A binder to this site on the YgiT-type zinc finger protein of a Candidatus Lokiarchaeota archaeon faces mixed chemistry: nonpolar side chains lie among acidic and basic ones and exposed backbone groups, which need polar partners when buried. The binder here is an antibody Fv. All structures and binding effects are computational estimates, untested by experiment.

Target sequence: MRELFVSCPTCGIKKPIMIPKEVFTKKECGSIKIHVPSGIVCSDHQFVVFIDQSGLVRGYEKIDLIMATPPQKENKKY

Starting Fv: VH: QVQLQQSGAELVRPGTSVKMSCKAAGYTFTSYSIGWIKQRPGHGLEWIGDIFIGYDLINYNEKFKVKATLTADTSSVTAYMQLSSLTSEDSAIYYCTRETALAFAYWGQGTLVTVSA VL: DIVMTQSPSSLAMSVGQKVTLSCKSSQSLLSIFTGLNLLAWYQQKPGQSPKMLVYFASNRASGVPDRFIGSGSGTDFTLTISSVQAEDLADYFCQQNSLTSYTFGAGTKLELK

Structure prediction before any mutation:
Amino acid sequence: MRELFVSCPTCGIKKPIMIPKEVFTKKECGSIKIHVPSGIVCSDHQFVVFIDQSGLVRGYEKIDLIMATPPQKENKKY
Amino acid sequence: QVQLQQSGAELVRPGTSVKMSCKAAGYTFTSYSIGWIKQRPGHGLEWIGDIFIGYDLINYNEKFKVKATLTADTSSVTAYMQLSSLTSEDSAIYYCTRETALAFAYWGQGTLVTVSA
Amino acid sequence: DIVMTQSPSSLAMSVGQKVTLSCKSSQSLLSIFTGLNLLAWYQQKPGQSPKMLVYFASNRASGVPDRFIGSGSGTDFTLTISSVQAEDLADYFCQQNSLTSYTFGAGTKLELK
Repeated sequence: MRELFVSCPTCGIKKPIMIPKEVFTKKECGSIKIHVPSGIVCSDHQFVVFIDQSGLVRGYEKIDLIMATPPQKENKKY
Repeated sequence: QVQLQQSGAELVRPGTSVKMSCKAAGYTFTSYSIGWIKQRPGHGLEWIGDIFIGYDLINYNEKFKVKATLTADTSSVTAYMQLSSLTSEDSAIYYCTRETALAFAYWGQGTLVTVSA
Repeated sequence: DIVMTQSPSSLAMSVGQKVTLSCKSSQSLLSIFTGLNLLAWYQQKPGQSPKMLVYFASNRASGVPDRFIGSGSGTDFTLTISSVQAEDLADYFCQQNSLTSYTFGAGTKLELK
């Protein structure tokens, strides 16, 4: 396991995540793309982190997909 | 709304190069990757590679690493793909896509490339 | 390296029938980081660009009718059309992500009887 500090590209919250070493494939080029779901770094946002083969964070890609019909729970009142 | 407008059809000769464009609108260009997909009649879909414009990060399918060159220009909000050393195997429709969530959420209309002697 | 196998290669159906399309991968698509399956489904109507229907195996994209239902996990995935409509005549492709690359299945052609 390797620790990696990532930042939410939407709100800027920064936390470590743990990445298995098997993720690093030793390819010469290209980025490794890791999906970070909501609740791991910040409560509201998910994103993709780009990591090079040396383990350096190279950038962050936003996720703007919206579910077509999310279920509505009665206990969520605002 | 996300829009991707691709350049027009190309009729080109073997051994030459072609450069096609993908003009993006309706989103923050530097926050998402633009991917490129090849479709030949009867051959399905192949991912060529993508470019993440905000960090100038480029990924290629190994099959296309020598064939394709991906670039982008943030001032014109346009991604480009150049194909080199064209052969009949390169005759296809080429799509640009705006990637999100490790998938191809938005697609351009495609650019038809015909390589003919 | 991941091979995506779709079946059947073609299928003819009448309006209103239930359709089940299969997509199998040579390796598990279940992310050990997230517990999500990294698989998407696309529809391509004749003469048009592909359109994303489903991402993460079961999440319907915005504007996609409720009759399109993605399911499955690991290596075995299905796209179900609960009641086929005339406008569903198209090719259907599955797509995987494997950290650094993307691969599509060969597709299933859906035709009307």

Binder residues are marked HC (heavy chain) or LC (light chain), and unmarked residues belong to the target. Numbering is sequential along each chain. Each variant is compared with the parent sequence, the best design up to that point.

The first variant combines LC F33G and LC Y55Q. The phenylalanine rests against target I19, P20, V23 and I34, and the tyrosine against L65. The change is predicted to hurt binding. Glycine makes no stable contact and glutamine only grazes L65 and M67, suggesting a cost from lost nonpolar packing at either site or both.

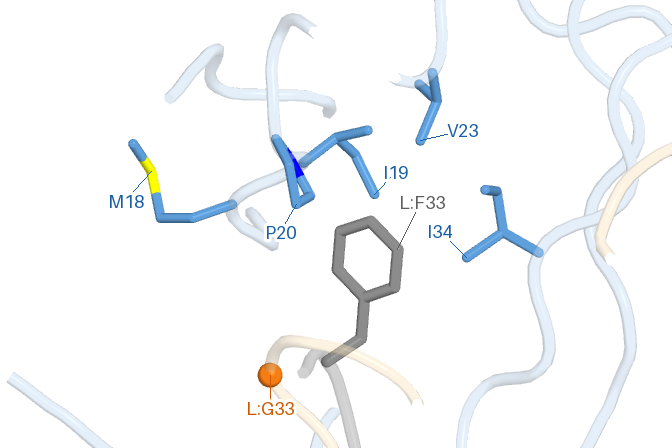
LC F33G near target I19, P20, V23 and I34, with the old side chain gray, the new residue orange and the target blue. Dashes in these pictures mark polar contacts in a single prediction; the text counts only contacts that most of the models share.

HC Y55H and LC Y102L replace tyrosines that, respectively, contact R58 and G59 and hydrogen-bond to K33. Modeled engagement persists essentially unchanged, and the parent sequence stays. Histidine bonds to the R58 backbone, while leucine has no steady partner. The K33 hydrogen bond appears dispensable, or its loss is offset.

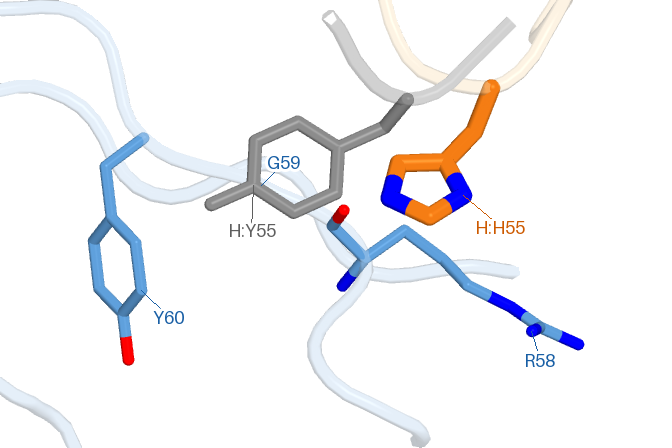
HC Y55H near target R58, G59 and Y60.

LC F33K puts a charge in place of the ring covering I19, P20, V23 and I34. With this swap, the Fv ends up a weaker predicted binder. Lysine merely brushes M18 and the binding orientation shifts, probably because a flexible, charged side chain suits this hydrophobic patch poorly.

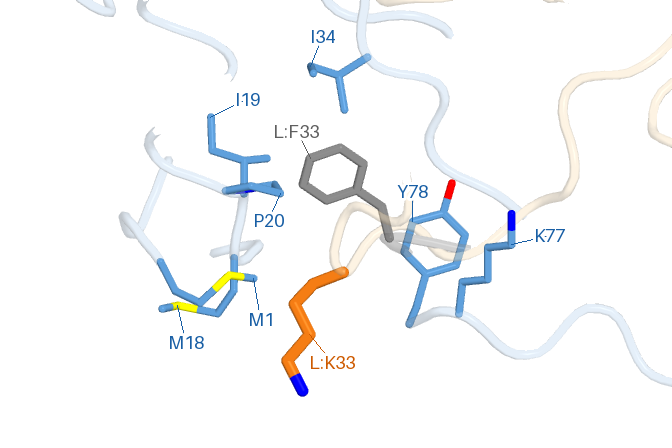
LC F33K with target M18, I19, P20 and I34.

HC N59K and LC T34I alter an asparagine that touches G30 and bonds to the S31 backbone, and a threonine lying against H35 and P37. The pair leaves the Fv a weaker binder in the model. Lysine bonds to the C29 backbone instead, isoleucine keeps the threonine's partners, and LC T100 loses target I32. Either mutation could be responsible.

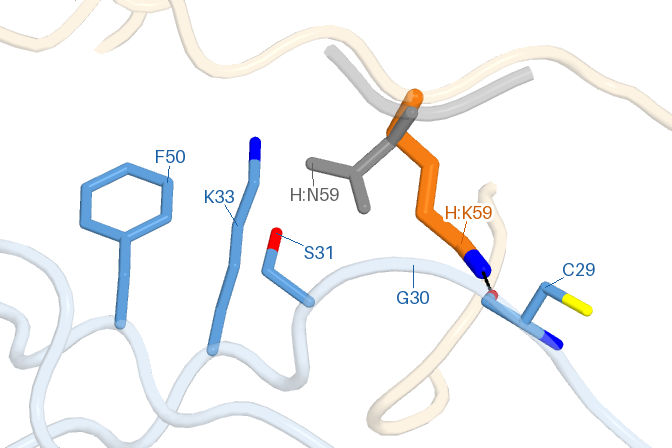
HC N59K near target C29, G30 and S31.

LC I32S and LC L36I change CDR-L1 residues that contact P20 and graze H35, respectively. The change is predicted to help binding, and both mutations enter the parent sequence. Serine still meets P20, and isoleucine lightly touches H35 and P37. LC F33 now also reaches I17 and V36, so the benefit may come from better seating of that ring.

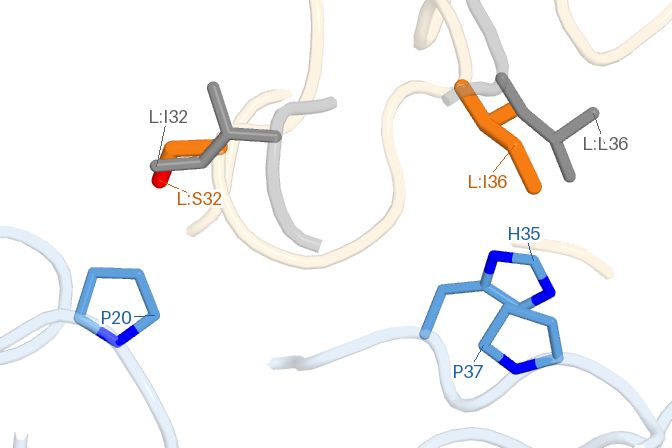
LC I32S and LC L36I near target P20, H35 and P37.

LC T34I is next made alone, at a threonine that now contacts only P37. Computed engagement wanes. Isoleucine adds H35, but LC F33 loses V36 and HC S31 loses its backbone bond to K62. The larger side chain may disturb the wider fit, and could have contributed to the earlier loss alongside HC N59K.

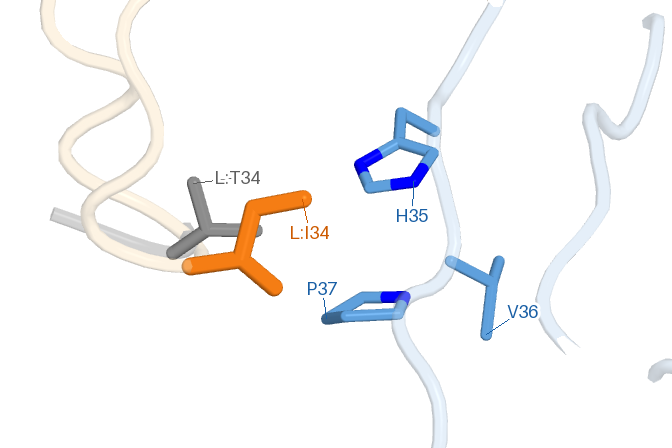
LC T34I near target H35, V36 and P37.

LC S31Y and LC I36M replace a serine without stable contacts and the isoleucine skirting H35 and P37. With both swapped in, the Fv is expected to bind much like the parent sequence, which is retained. Tyrosine finds no partner, and methionine settles against H35, a gain perhaps cancelled as LC F33 loses I17 and V36.

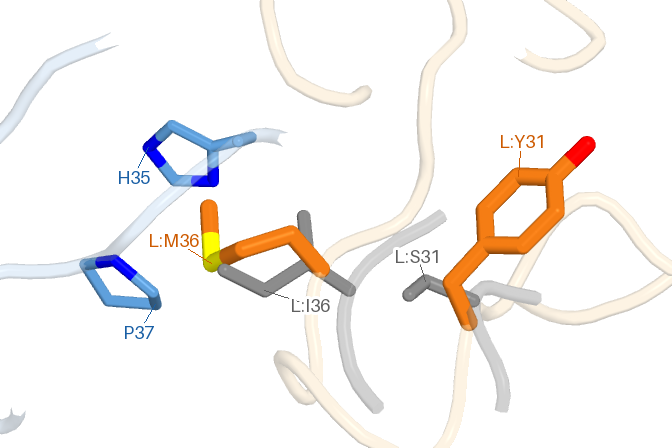
LC S31Y and LC I36M with target H35 and P37.

HC A101Q enlarges a residue touching I63, while LC L99A trims one that contacts V23 and I32 and pairs its backbone with that of K33. Together they leave the Fv a far weaker predicted binder. Glutamine forms a backbone-mediated bond with E61, alanine scarcely reaches K33, and the Fv shifts. Losing two nonpolar footholds is a plausible cause, though their shares cannot be separated.

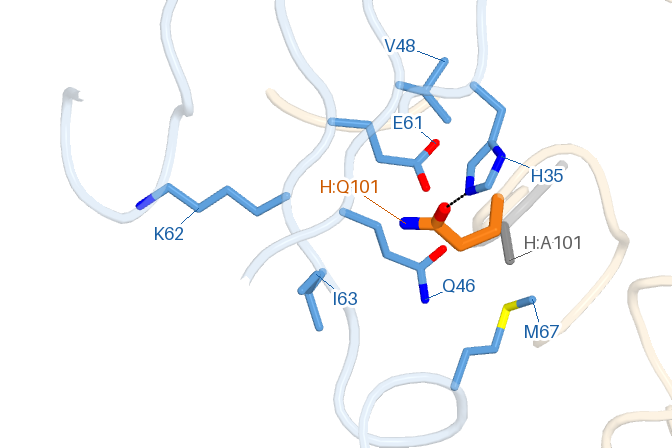
HC A101Q near target E61, K62 and I63.

HC S33T and HC D50T modify a serine hydrogen-bonded to E61 and an aspartate salt-bridged to K33. The change hurts modeled binding. HC T33 preserves the E61 bonds, but the salt bridge disappears and the Fv moves on the target. Lost charge pairing is the likelier explanation, although it is not isolated here.

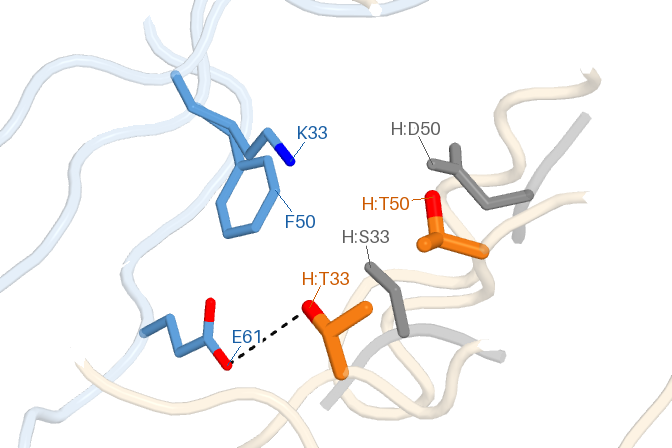
HC S33T and HC D50T near target K33, F50 and E61.

HC T100S shortens a residue that bonds to the D64 backbone and touches L65, and LC S98D adds an acid at a position without stable contacts. Predicted engagement intensifies, and this variant becomes the parent sequence. Serine keeps both interactions and adds a bond to the D64 side chain, which HC Y32 relinquishes, while LC N59 gains M67. The aspartate has no steady partner, so the serine's bond is the more visible explanation, but either mutation may contribute.

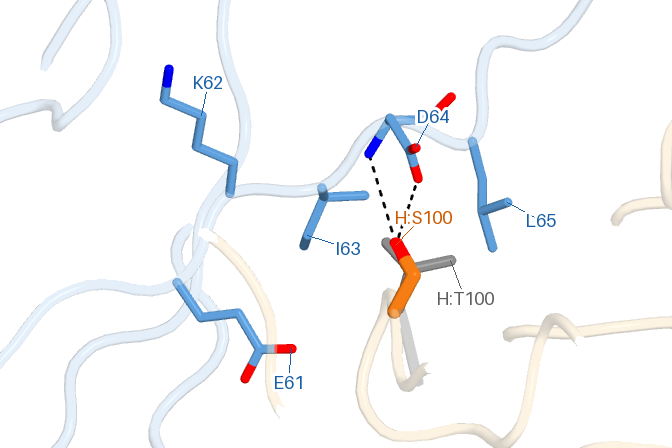
HC T100S near target I63, D64 and L65.

HC S33Y and LC R60S replace the serine bonded to E61 and an arginine with no lasting target contact. After these swaps, the Fv ends up a weaker binder in the model. Tyrosine trades E61 for target S31, K33 and F50, while LC S60 remains unengaged. HC F52 and HC L57 both lose packing, suggesting that the new ring crowds its neighbors.

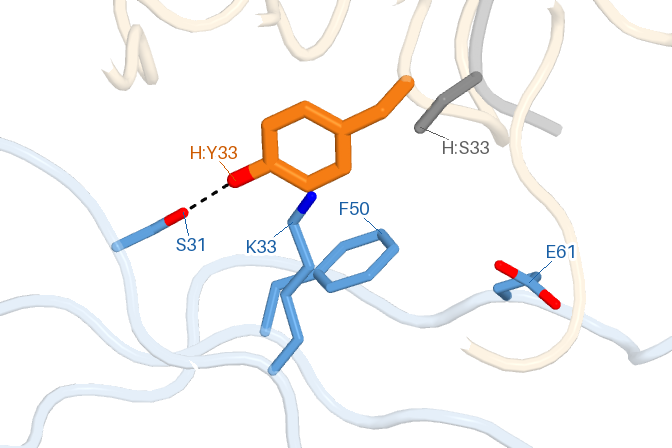
HC S33Y near target S31, K33, F50 and E61.

HC Y55N removes a ring lying on G59 and Y60, and HC S100I replaces the serine engaging D64 and L65. The pair leaves the Fv with lower predicted affinity. Asparagine bonds to the R58 backbone, and isoleucine meets I63 and M67 but gives up the D64 bonds. Those bonds probably matter, although losing the ring may also count.

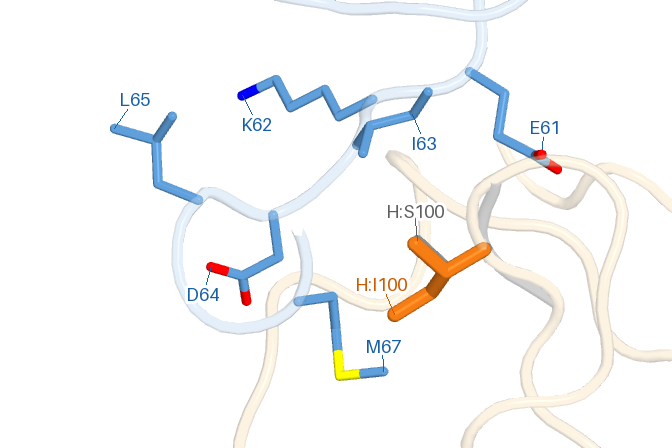
HC S100I near target I63, D64, L65 and M67.

LC F33Y adds a hydroxyl to the ring now spanning I17 through P20, I34 and V36. The change is computed to be about neutral for binding and is not adopted. Tyrosine retains only I19 and P20, while LC I36 gains H35 and LC L99 gains K26. Set against glycine and lysine, this suggests that an aromatic ring is the main requirement.

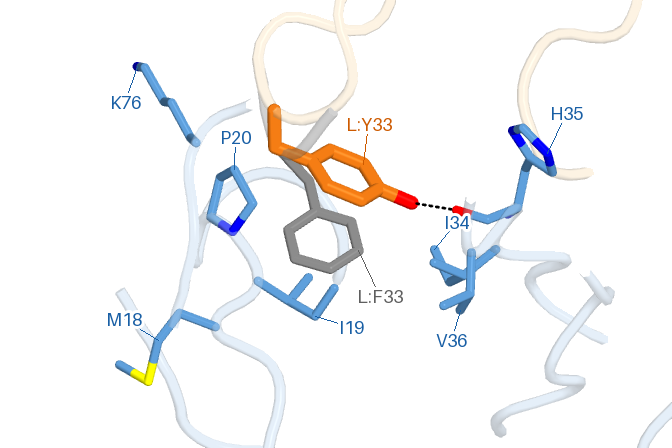
LC F33Y with target I19, P20, I34 and V36.

HC L102N, at a leucine resting on K33 and V48, is then combined with the same LC F33Y mutation. Engagement wanes in the model. Asparagine only skims K33, H35 and V48, and tyrosine moves to I17, M18 and I40. Because LC F33Y alone is neutral, loss of the leucine's nonpolar surface is the likely cause.

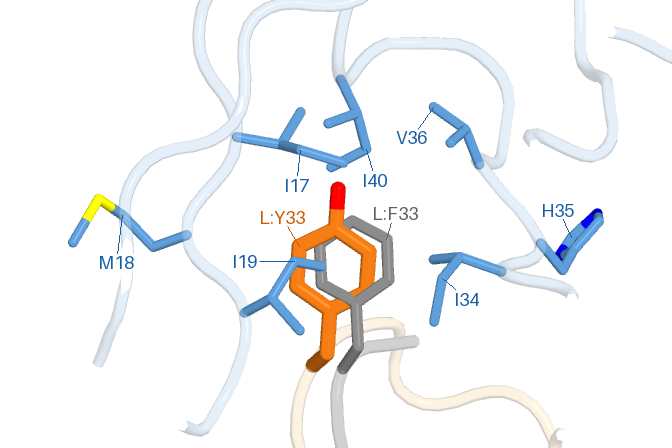
LC F33Y with target I17, M18, I19 and I40.

LC N97Q lengthens a CDR-L3 residue that has no stable target contact. With glutamine swapped in, the Fv ends up a stronger predicted binder, and the mutation is kept. Glutamine also stays off the target, but LC D98 now forms a salt bridge with K26, and LC L99 exchanges V23 and its K33 backbone bond for K26. The effect seems indirect, through rearrangement of the loop.

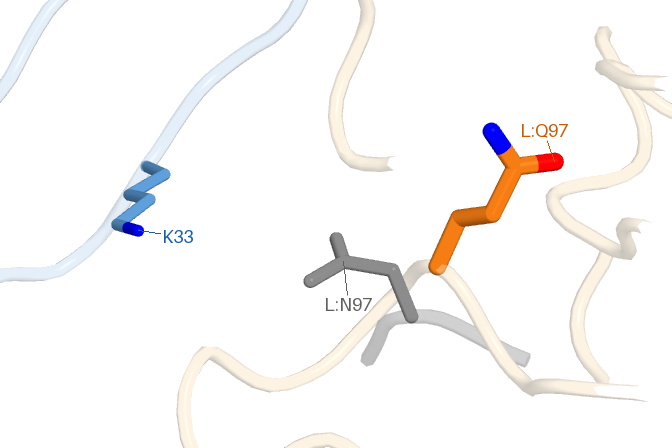
LC N97Q with target K33.

This last variant is the best design overall, carrying HC T100S, LC I32S, LC L36I, LC N97Q and LC S98D. It is predicted to bind far better than the starting Fv, with a confidently modeled interface.

Final Fv: VH: QVQLQQSGAELVRPGTSVKMSCKAAGYTFTSYSIGWIKQRPGHGLEWIGDIFIGYDLINYNEKFKVKATLTADTSSVTAYMQLSSLTSEDSAIYYCTRESALAFAYWGQGTLVTVSA VL: DIVMTQSPSSLAMSVGQKVTLSCKSSQSLLSSFTGINLLAWYQQKPGQSPKMLVYFASNRASGVPDRFIGSGSGTDFTLTISSVQAEDLADYFCQQQDLTSYTFGAGTKLELK

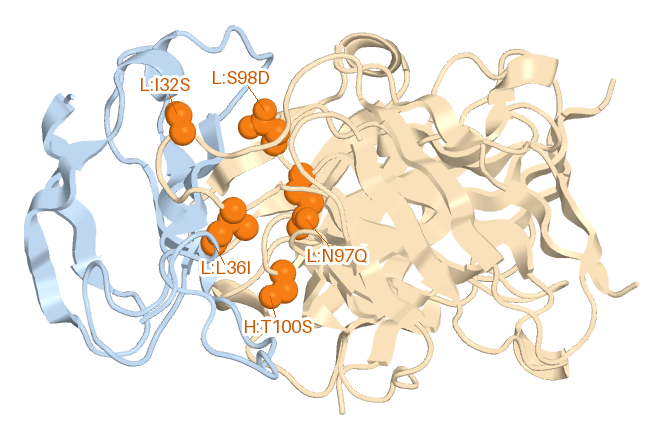
The final complex, with the target pale blue, the binder pale orange and side chains that differ from the start as orange spheres.

The predictions favor a binder that covers this target's nonpolar patches and supplies compact polar partners between them. The packing comes from an aromatic ring at LC 33 over I19 and P20 and a leucine at HC 102 against K33 and V48. Paired mutations also argue for keeping HC A101 and LC L99, serines at HC 33 and HC 100 for E61 and D64, and an acid at HC 50 for K33. LC S32 with LC I36 appears to help seat the aromatic ring, and LC Q97 appears to bring LC D98 onto K26. The models disfavor glycine or lysine at LC 33, asparagine at HC 102, isoleucine at LC 34 and, less certainly, bulky side chains at HC 33, HC 100 and HC 101, even where these add contacts.